# Mutating a minibinder against a Eubacteriales phage protein

Target sequence: MNVNQKIENALSDLVAGNIWPLACPLEEKPNTFAVYMIERTTPADYGDDSHSEWIQHLEITWFSRSASGSKRKPVNYLAAEEKIIAALETAGFTVKNSIPGYEGDTGYTTCTITFCIRKEQ

Starting binder sequence: MKRSYRSGDLRLEVEAVGNRLRFRFREPGDSEWREAELPASEQREIRDKFDDLEEVIEYLYRVSERQ

Folding the sequences together gives this model.
Amino acid sequence: MNVNQKIENALSDLVAGNIWPLACPLEEKPNTFAVYMIERTTPADYGDDSHSEWIQHLEITWFSRSASGSKRKPVNYLAAEEKIIAALETAGFTVKNSIPGYEGDTGYTTCTITFCIRKEQ
Amino acid sequence: MKRSYRSGDLRLEVEAVGNRLRFRFREPGDSEWREAELPASEQREIRDKFDDLEEVIEYLYRVSERQ
């Protein structure tokens, strides 16, 4: 199972299956969904660059909006963030950073989480 | 809704339009953006075949040459 499938398996239930690489392909975007990508792969050990030990660095953005405009409260964001981080850690990822955001054009509250995993050789 | 990704000098923009994904991307050292379009069903192939942004952009470059 490649790392992209690991991400989807870990998080699918939290977004009702609405998780995709890069972009949501649906014309009508779900009220809650996530998109991810592998940004880069870097050496794992600084002094041992002749080996195939690598770290994959990844990003996921979680999107949420209420069905009826501004009814959703900010507290739901924090609970969702904690669940996403816990699910990633349970799947073997190391979470690096979590940055909240908001897309005014679409009304989504967002959370962008960067994380990594050691690529096995 | 348009998504933008970057890693080093690599740049990728992706947008779903109808049942297709439109990409704009730039390789290291290029000043010009390139474009490619794939059916939305091709997202699974990207998930299954490519490990990072560089590999995705290399694939999209080849797609753009055929379009």

All structures and binding effects here are computed estimates, untested by experiment.

## 1. Gln43Ala/Asp51Asn

The binder's helical Gln43 lies against target Trp20, Pro21 and Pro25 and hydrogen-bonds to the nearby backbone, while its Asp51 pairs with target Lys119. Does this mutant improve on the reference, the best design so far and initially the starting binder?

No, predicted binding is on a par. Ala43 keeps only target Pro25, and the Lys119 salt bridge disappears. A new bridge from binder Arg44 to target Glu8 may compensate. The reference stays.

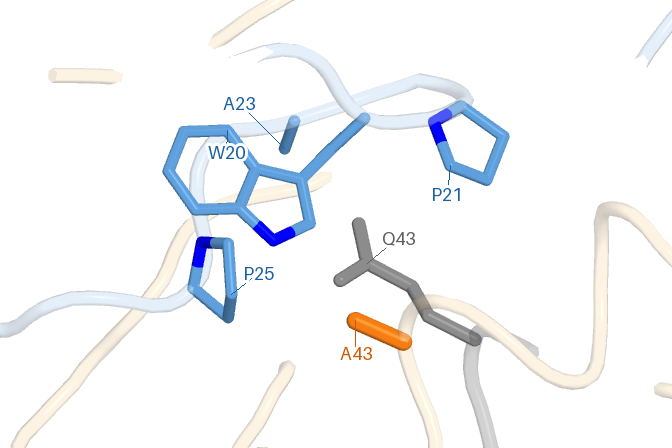
Gln43Ala near target Trp20, Pro21, Ala23 and Pro25, with the old side chain gray, the new one orange and target residues blue. The close-ups each come from a single predicted structure, whose polar contacts are dashed; the text counts only contacts that most of the models share.

## 2. Gly18Val/Gln43Glu/Arg47Lys

Besides Gln43, this mutant replaces binder Gly18, which skims target Pro25 and Glu27, and Arg47, which engages target Asn2, Asn4 and Glu8. Is predicted binding enhanced?

No, it is greatly diminished. Lys47 still pairs with target Glu8, but Glu43 loses Pro25 and the backbone hydrogen bonds. A carboxylate is costly to bury against nonpolar rings, making Glu43 a plausible, though unisolated, cause.

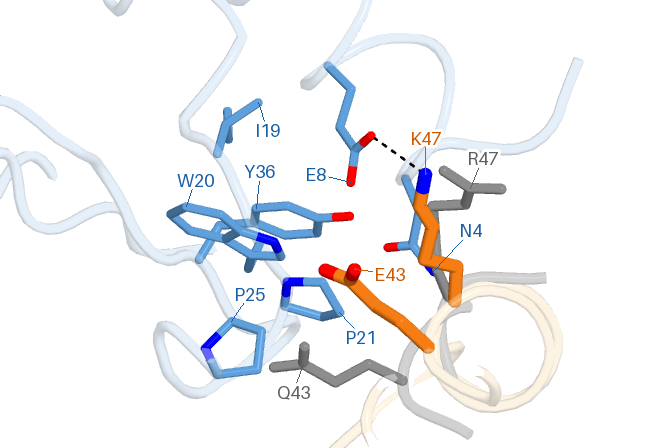
Arg47Lys and Gln43Glu near target Asn4, Glu8, Trp20, Pro21 and Pro25.

## 3. Arg3Gln/Phe50Ala

Binder Arg3, on the first strand, touches target Ala23, Val35, Thr61 and Phe63 and pairs with Glu103. The backbone of binder Phe50 hydrogen-bonds to target Asn4. Would these mutations make the complex more or less stable?

More stable, by prediction, and this mutant becomes the reference. Gln3 retains target Ala23 and Phe63, Ala50 makes no lasting contact, and binder Arg44 engages target Glu8, Ile19 and Pro21. A neutral residue may suit the largely nonpolar surroundings of position 3, although either mutation could be responsible.

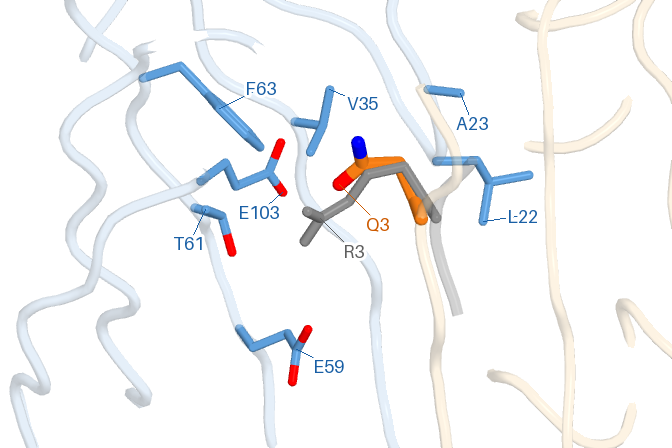
Arg3Gln near target Ala23, Val35, Thr61, Phe63 and Glu103.

## 4. Tyr5Trp/Glu13Gln/Gln43Leu

Binder Tyr5 rests on target Leu22, Met37 and Glu59 and hydrogen-bonds to the Leu22 backbone. Binder Glu13 is off the interface, and Gln43 meets target Trp20, Pro21 and Pro25. Is this mutant affinity-enhancing, affinity-reducing or neutral?

It is predicted to be affinity-enhancing and becomes the reference. Trp5 keeps the hydrogen bond and adds target Val35 and Tyr36. Leu43 trades backbone hydrogen bonds for contact with target Leu22. Fuller hydrophobic coverage probably helps, though the credit cannot be divided.

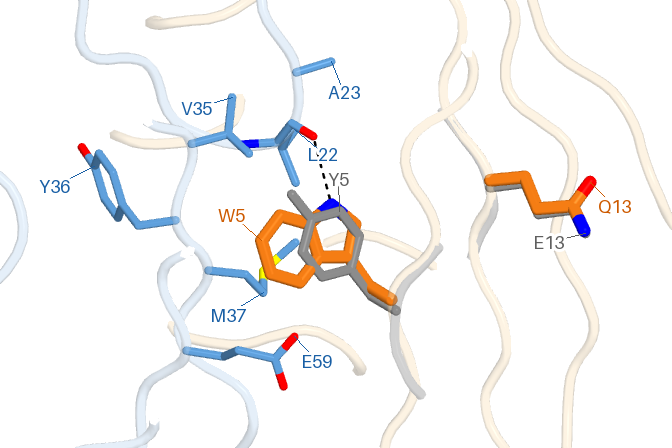
Tyr5Trp and Glu13Gln, with target Leu22, Val35, Tyr36, Met37 and Glu59.

## 5. Ser31Arg/Lys49Asn/Tyr61Ala

Binder Ser31, in a loop, and Lys49 and Tyr61, in helices, make no sustained contact with the target. Does replacing them improve binding over the reference?

No, computed binding is comparable, and the reference stands. The replacements also stay clear of the target, which likely explains the tolerance.

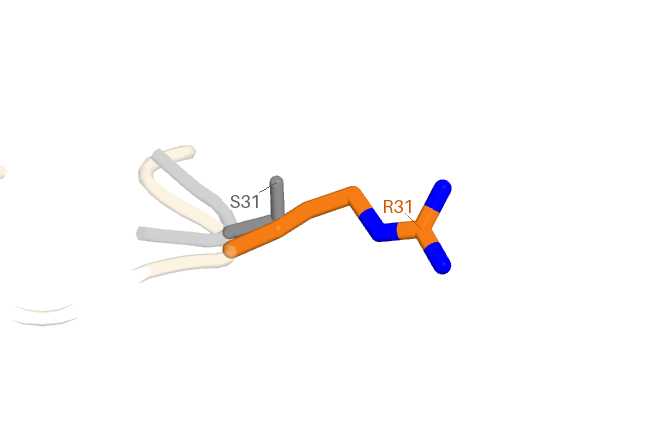
Ser31Arg, with no target residue close enough to be drawn.

## 6. Trp5Tyr/Gln13Glu/Ser31Glu

Binder Trp5 spans target Leu22, Val35, Tyr36, Met37 and Glu59, whereas Gln13 and Ser31 lie outside the interface. Do these mutations enhance binding?

No, it is essentially unaltered in the prediction, so the reference is kept. Tyr5 gives up target Val35 and Tyr36 but preserves the Leu22 hydrogen bond. Either aromatic seems workable here, which suggests that Leu43 contributed to mutant 4's gain.

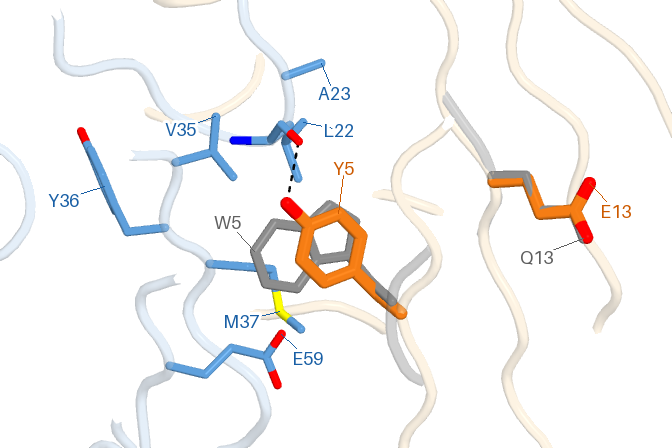
Trp5Tyr and Gln13Glu, with target Leu22, Val35, Tyr36 and Met37.

## 7. Trp5Asn/Ser7His

Binder Trp5 covers the target's Leu22 and Met37, and Ser7, on the same strand, touches target Glu39. With Asn and His in their places, would the complex be more or less stable?

Much less stable, as modeled. Asn5 only grazes target Met37 and Glu39, His7 makes no lasting contact, and binder Met1 loses target Thr106 and Tyr108. A small polar residue probably cannot replace the ring that anchors this strand, though His7 may share the blame.

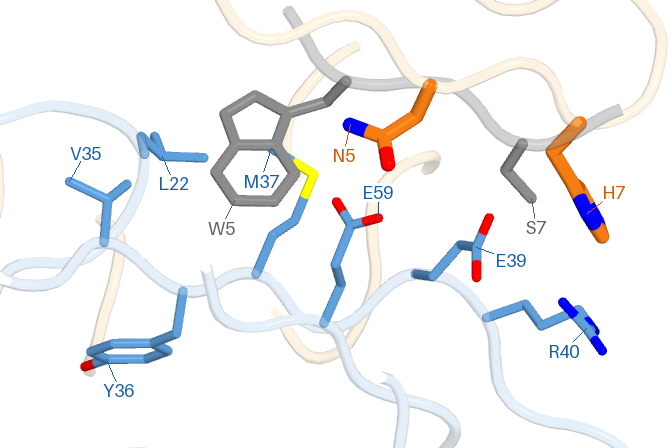
Trp5Asn and Ser7His near target Leu22, Val35, Met37 and Glu39.

## 8. Arg6Asn/Asp51Asn

Binder Arg6 brushes target Glu39, and Asp51 brushes target Ile38 and Lys119. Does replacing both with asparagine raise affinity, lower it or leave it unchanged?

It lowers predicted affinity. Asn6 still skims target Glu39, and Asn51 only Ile38. Each mutation removes a charge near an opposite one, so weaker attraction is possible. However, Asp51Asn was tolerated in mutant 1, and such faint contacts explain little.

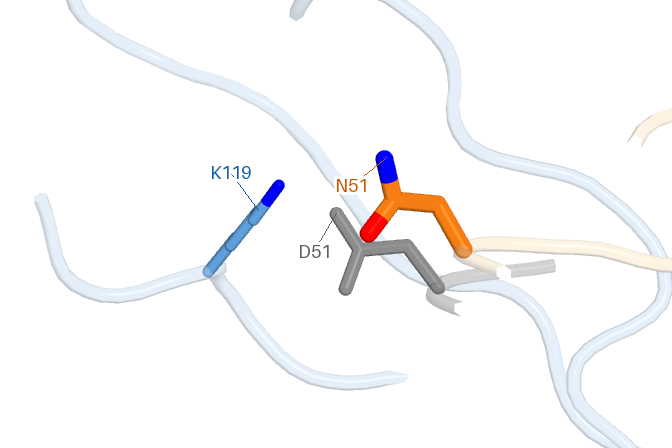
Asp51Asn near target Lys119.

## 9. Arg44Ala/Ile46Ala/Arg47Lys

On the binder's first helix, Arg44 and Arg47 both pair with target Glu8 and touch Pro21, while Ile46 meets target Leu22. Does this mutant bind better than the reference?

No, it is expected to bind about as well, and the reference remains. Both alanines lose contact, and Lys47 lies against target Pro21 and Leu22 without a salt bridge. The Glu8 pairings appear dispensable, perhaps because water competes for them. Tolerance of Lys47 also shifts suspicion in mutant 2 toward its other mutations.

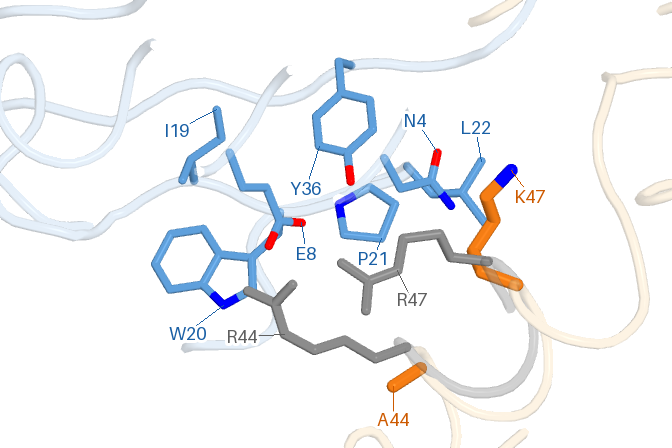
Arg47Lys and Arg44Ala near target Asn4, Glu8, Ile19, Pro21 and Leu22.

## 10. Asp9Glu/Glu27Leu

Binder Asp9 and Glu27 sit in loops, with no lasting hold on the target. Is binding enhanced by these mutations?

Yes, predicted binding is enhanced, and this mutant becomes the reference. Neither new residue reaches the target, although binder Ser7 gains a hydrogen bond to target Glu39. That bond also appeared in mutant 6 without a net gain, so the contacts leave this result unexplained.

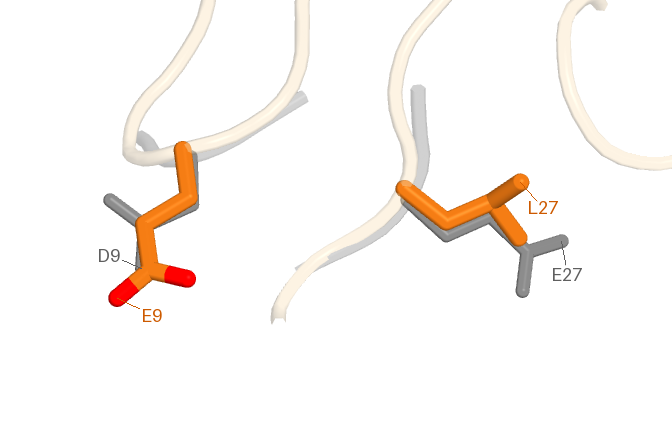
Asp9Glu and Glu27Leu, with no target residue close enough to be drawn.

## 11. Arg6Tyr/Gly18Lys

Binder Arg6 grazes target Glu39, and Gly18 grazes target Pro25 and Glu27. Would these replacements make the complex more or less stable?

About equally stable, by prediction, so the reference holds. Tyr6 and Lys18 remain just as peripheral. A positive charge at position 6 seems unnecessary, which weakens that part of the explanation for mutant 8.

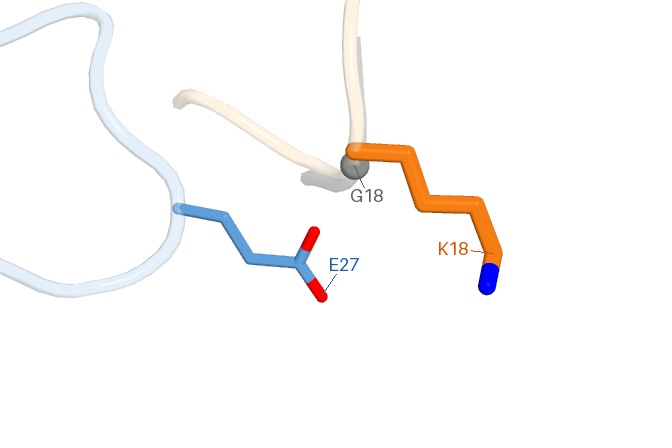
Gly18Lys near target Glu27.

## 12. Met1Trp/Leu43Val

Binder Met1 nestles among target Phe33, Phe63, Thr106 and Tyr108, while Leu43 covers target Trp20, Pro21, Leu22 and Pro25. How should this mutant's effect on affinity be classified?

As affinity-reducing, in the model. Trp1 gains target Lys29 but loses Thr106 and Tyr108, and Val43 no longer reaches Trp20 or Pro21. Both remain hydrophobic, so shape is the likely issue: tryptophan may be too rigid, or valine too short and ill-suited to a helix.

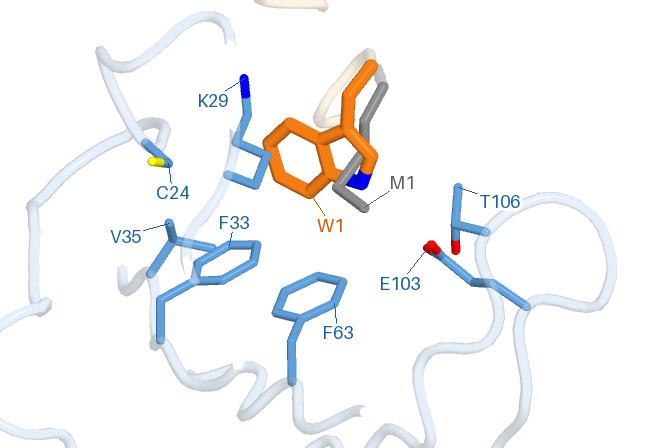
Met1Trp near target Lys29, Phe33, Phe63 and Thr106.

## 13. Trp5Tyr/Leu27Arg/Ala50Phe

Binder Trp5 extends from target Leu22 to Val35 and Tyr36, while Leu27 and Ala50 are loop residues without lasting contacts. Does this mutant improve on the reference?

No, predicted binding declines. Tyr5 again covers less, Arg27 stays off the target, and Phe50 only brushes target Asn4 and Ile38. Binder Arg44 also loses target Ile19 and Pro21. Since Tyr5 was tolerated in mutant 6, the loop mutations may matter.

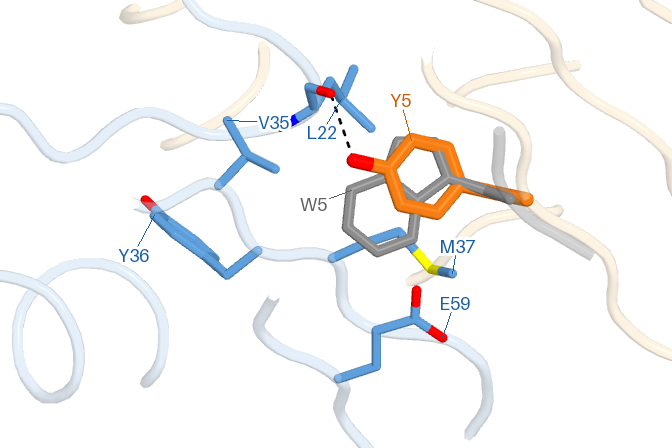
Trp5Tyr near target Leu22, Val35, Tyr36 and Met37.

## 14. Gln3Arg/Trp5Tyr

Binder Gln3 now touches target Val35, which Trp5 also reaches. Is binding enhanced by restoring both starting residues?

No, computed binding is diminished. Arg3 regains its hydrogen bond to target Thr61 and salt bridge to Glu103, but neither restored residue holds Val35. The polar bonds may not repay the cost of partly burying arginine's charge.

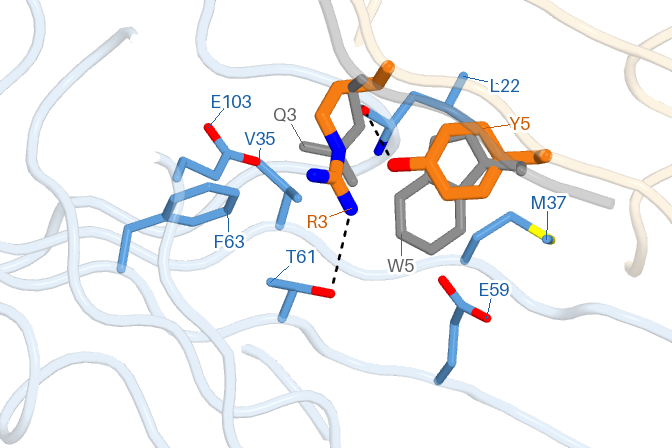
Trp5Tyr and Gln3Arg near target Leu22, Val35, Thr61, Phe63 and Glu103.

## 15. Gln3Arg/Glu9Asp

Here binder Gln3, against target Val35, changes alongside Glu9, which lies off the interface. Would the complex be more or less stable?

Far less stable, according to the prediction. Arg3 pairs with target Glu103 and touches Ala23 and Phe63, while binder Ile46 loses target Leu22. Together, mutants 3, 14 and 15 point to Gln over Arg at position 3, although that mutation is never made alone and Asp9 may contribute here.

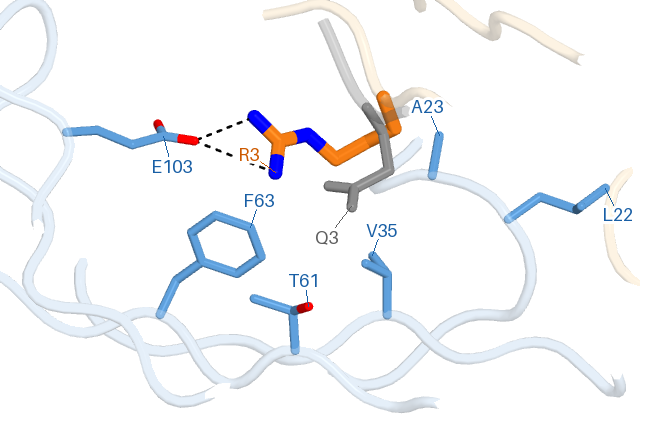
Gln3Arg near target Ala23, Val35, Phe63 and Glu103.

## 16. Leu12Thr/Arg47Val/Leu53Lys

Binder Leu12 skims target Leu22, and Arg47 touches target Pro21. Leu53, in the binder's second helix, rests on target Met37 and forms a backbone-to-backbone hydrogen bond with Ile38. Is this mutant affinity-enhancing, affinity-reducing or neutral?

Strongly affinity-reducing, as predicted. Thr12 loses contact, and Val47 meets target Pro21 and Leu22. Lys53 forms a salt bridge with target Glu39, and its backbone bond shifts there too. Binder Trp5 loses target Val35, Tyr36 and the Leu22 hydrogen bond, suggesting that these mutations together displace the binder.

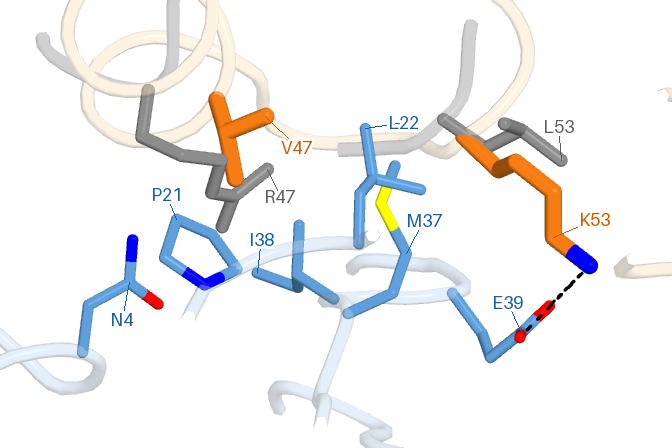
Arg47Val and Leu53Lys near target Pro21, Leu22, Met37, Ile38 and Glu39.

## 17. Leu43Asp/Leu53Arg

Binder Leu43 covers target Trp20, Pro21, Leu22 and Pro25, and Leu53 holds target Met37 and the Ile38 backbone. Do charged replacements improve on the reference?

No, predicted binding falls sharply. Asp43 hydrogen-bonds to target Trp20 but loses Pro21 and Leu22, and Arg53 loses the Ile38 backbone bond. Echoing mutants 2 and 16, charge seems poorly suited to these nonpolar sites, though their effects are not separated.

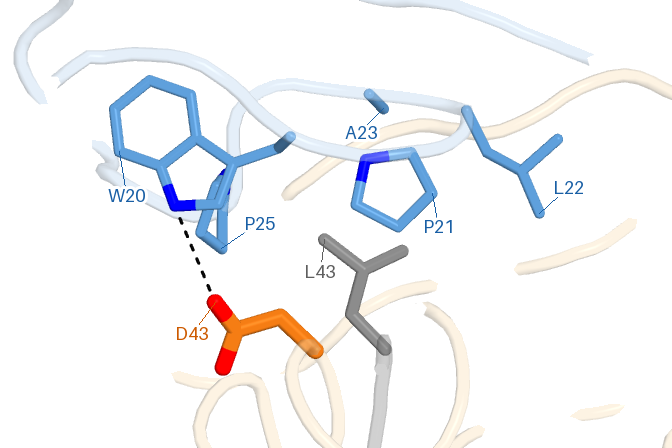
Leu43Asp near target Trp20, Pro21, Leu22 and Pro25.

## 18. Arg44Phe/Ile46Val

Binder Arg44 pairs with target Glu8, hydrogen-bonds to the Ile19 backbone and touches Pro21, while Ile46 meets target Leu22. Is binding enhanced by this mutant?

No, predicted binding is essentially unaltered, and the reference stays. Phe44 exchanges polar bonds for contact with target Trp20 and Pro21, and Val46 keeps Leu22. As in mutant 9, both positions appear permissive.

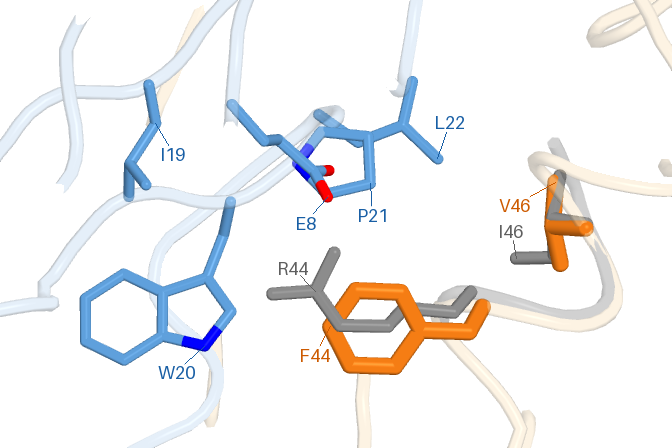
Arg44Phe and Ile46Val near target Glu8, Ile19, Trp20, Pro21 and Leu22.

## What the target wants from a binder

The best design is mutant 10, carrying Arg3Gln/Tyr5Trp/Asp9Glu/Glu13Gln/Glu27Leu/Gln43Leu/Phe50Ala. It is predicted to bind far better than the start, with a confidently modeled interface.

Final binder sequence: MKQSWRSGELRLQVEAVGNRLRFRFRLPGDSEWREAELPASELREIRDKADDLEEVIEYLYRVSERQ

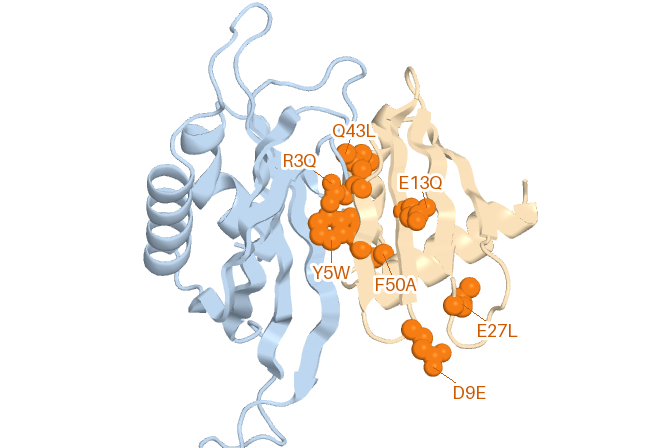
The final complex, with the target pale blue, the binder pale orange and side chains that differ from the start as orange spheres.

The predictions favor well-fitted hydrophobic coverage of the target's Trp20 to Pro25 stretch and the adjoining strand at Val35 to Ile38. On the binder, that means an aromatic at position 5, Trp or sometimes Tyr, bonded to the target's Leu22 backbone; Leu43 across target Trp20, Pro21, Leu22 and Pro25; and Leu53 on target Met37, with its backbone bonded to Ile38. They also favor flexible Met1 among the target's aromatics and neutral Gln3. Binder Glu9 and Leu27 are worth keeping, though their joint benefit is unexplained, while positions 44 and 46 tolerate varied side chains.

Because every mutant combines mutations, single-position preferences remain inferences. The predictions disfavor acidic residues at binder position 43, basic residues at 3 and 53, and a small polar residue at 5. A new salt bridge appears to be a poor trade for lost hydrophobic fit.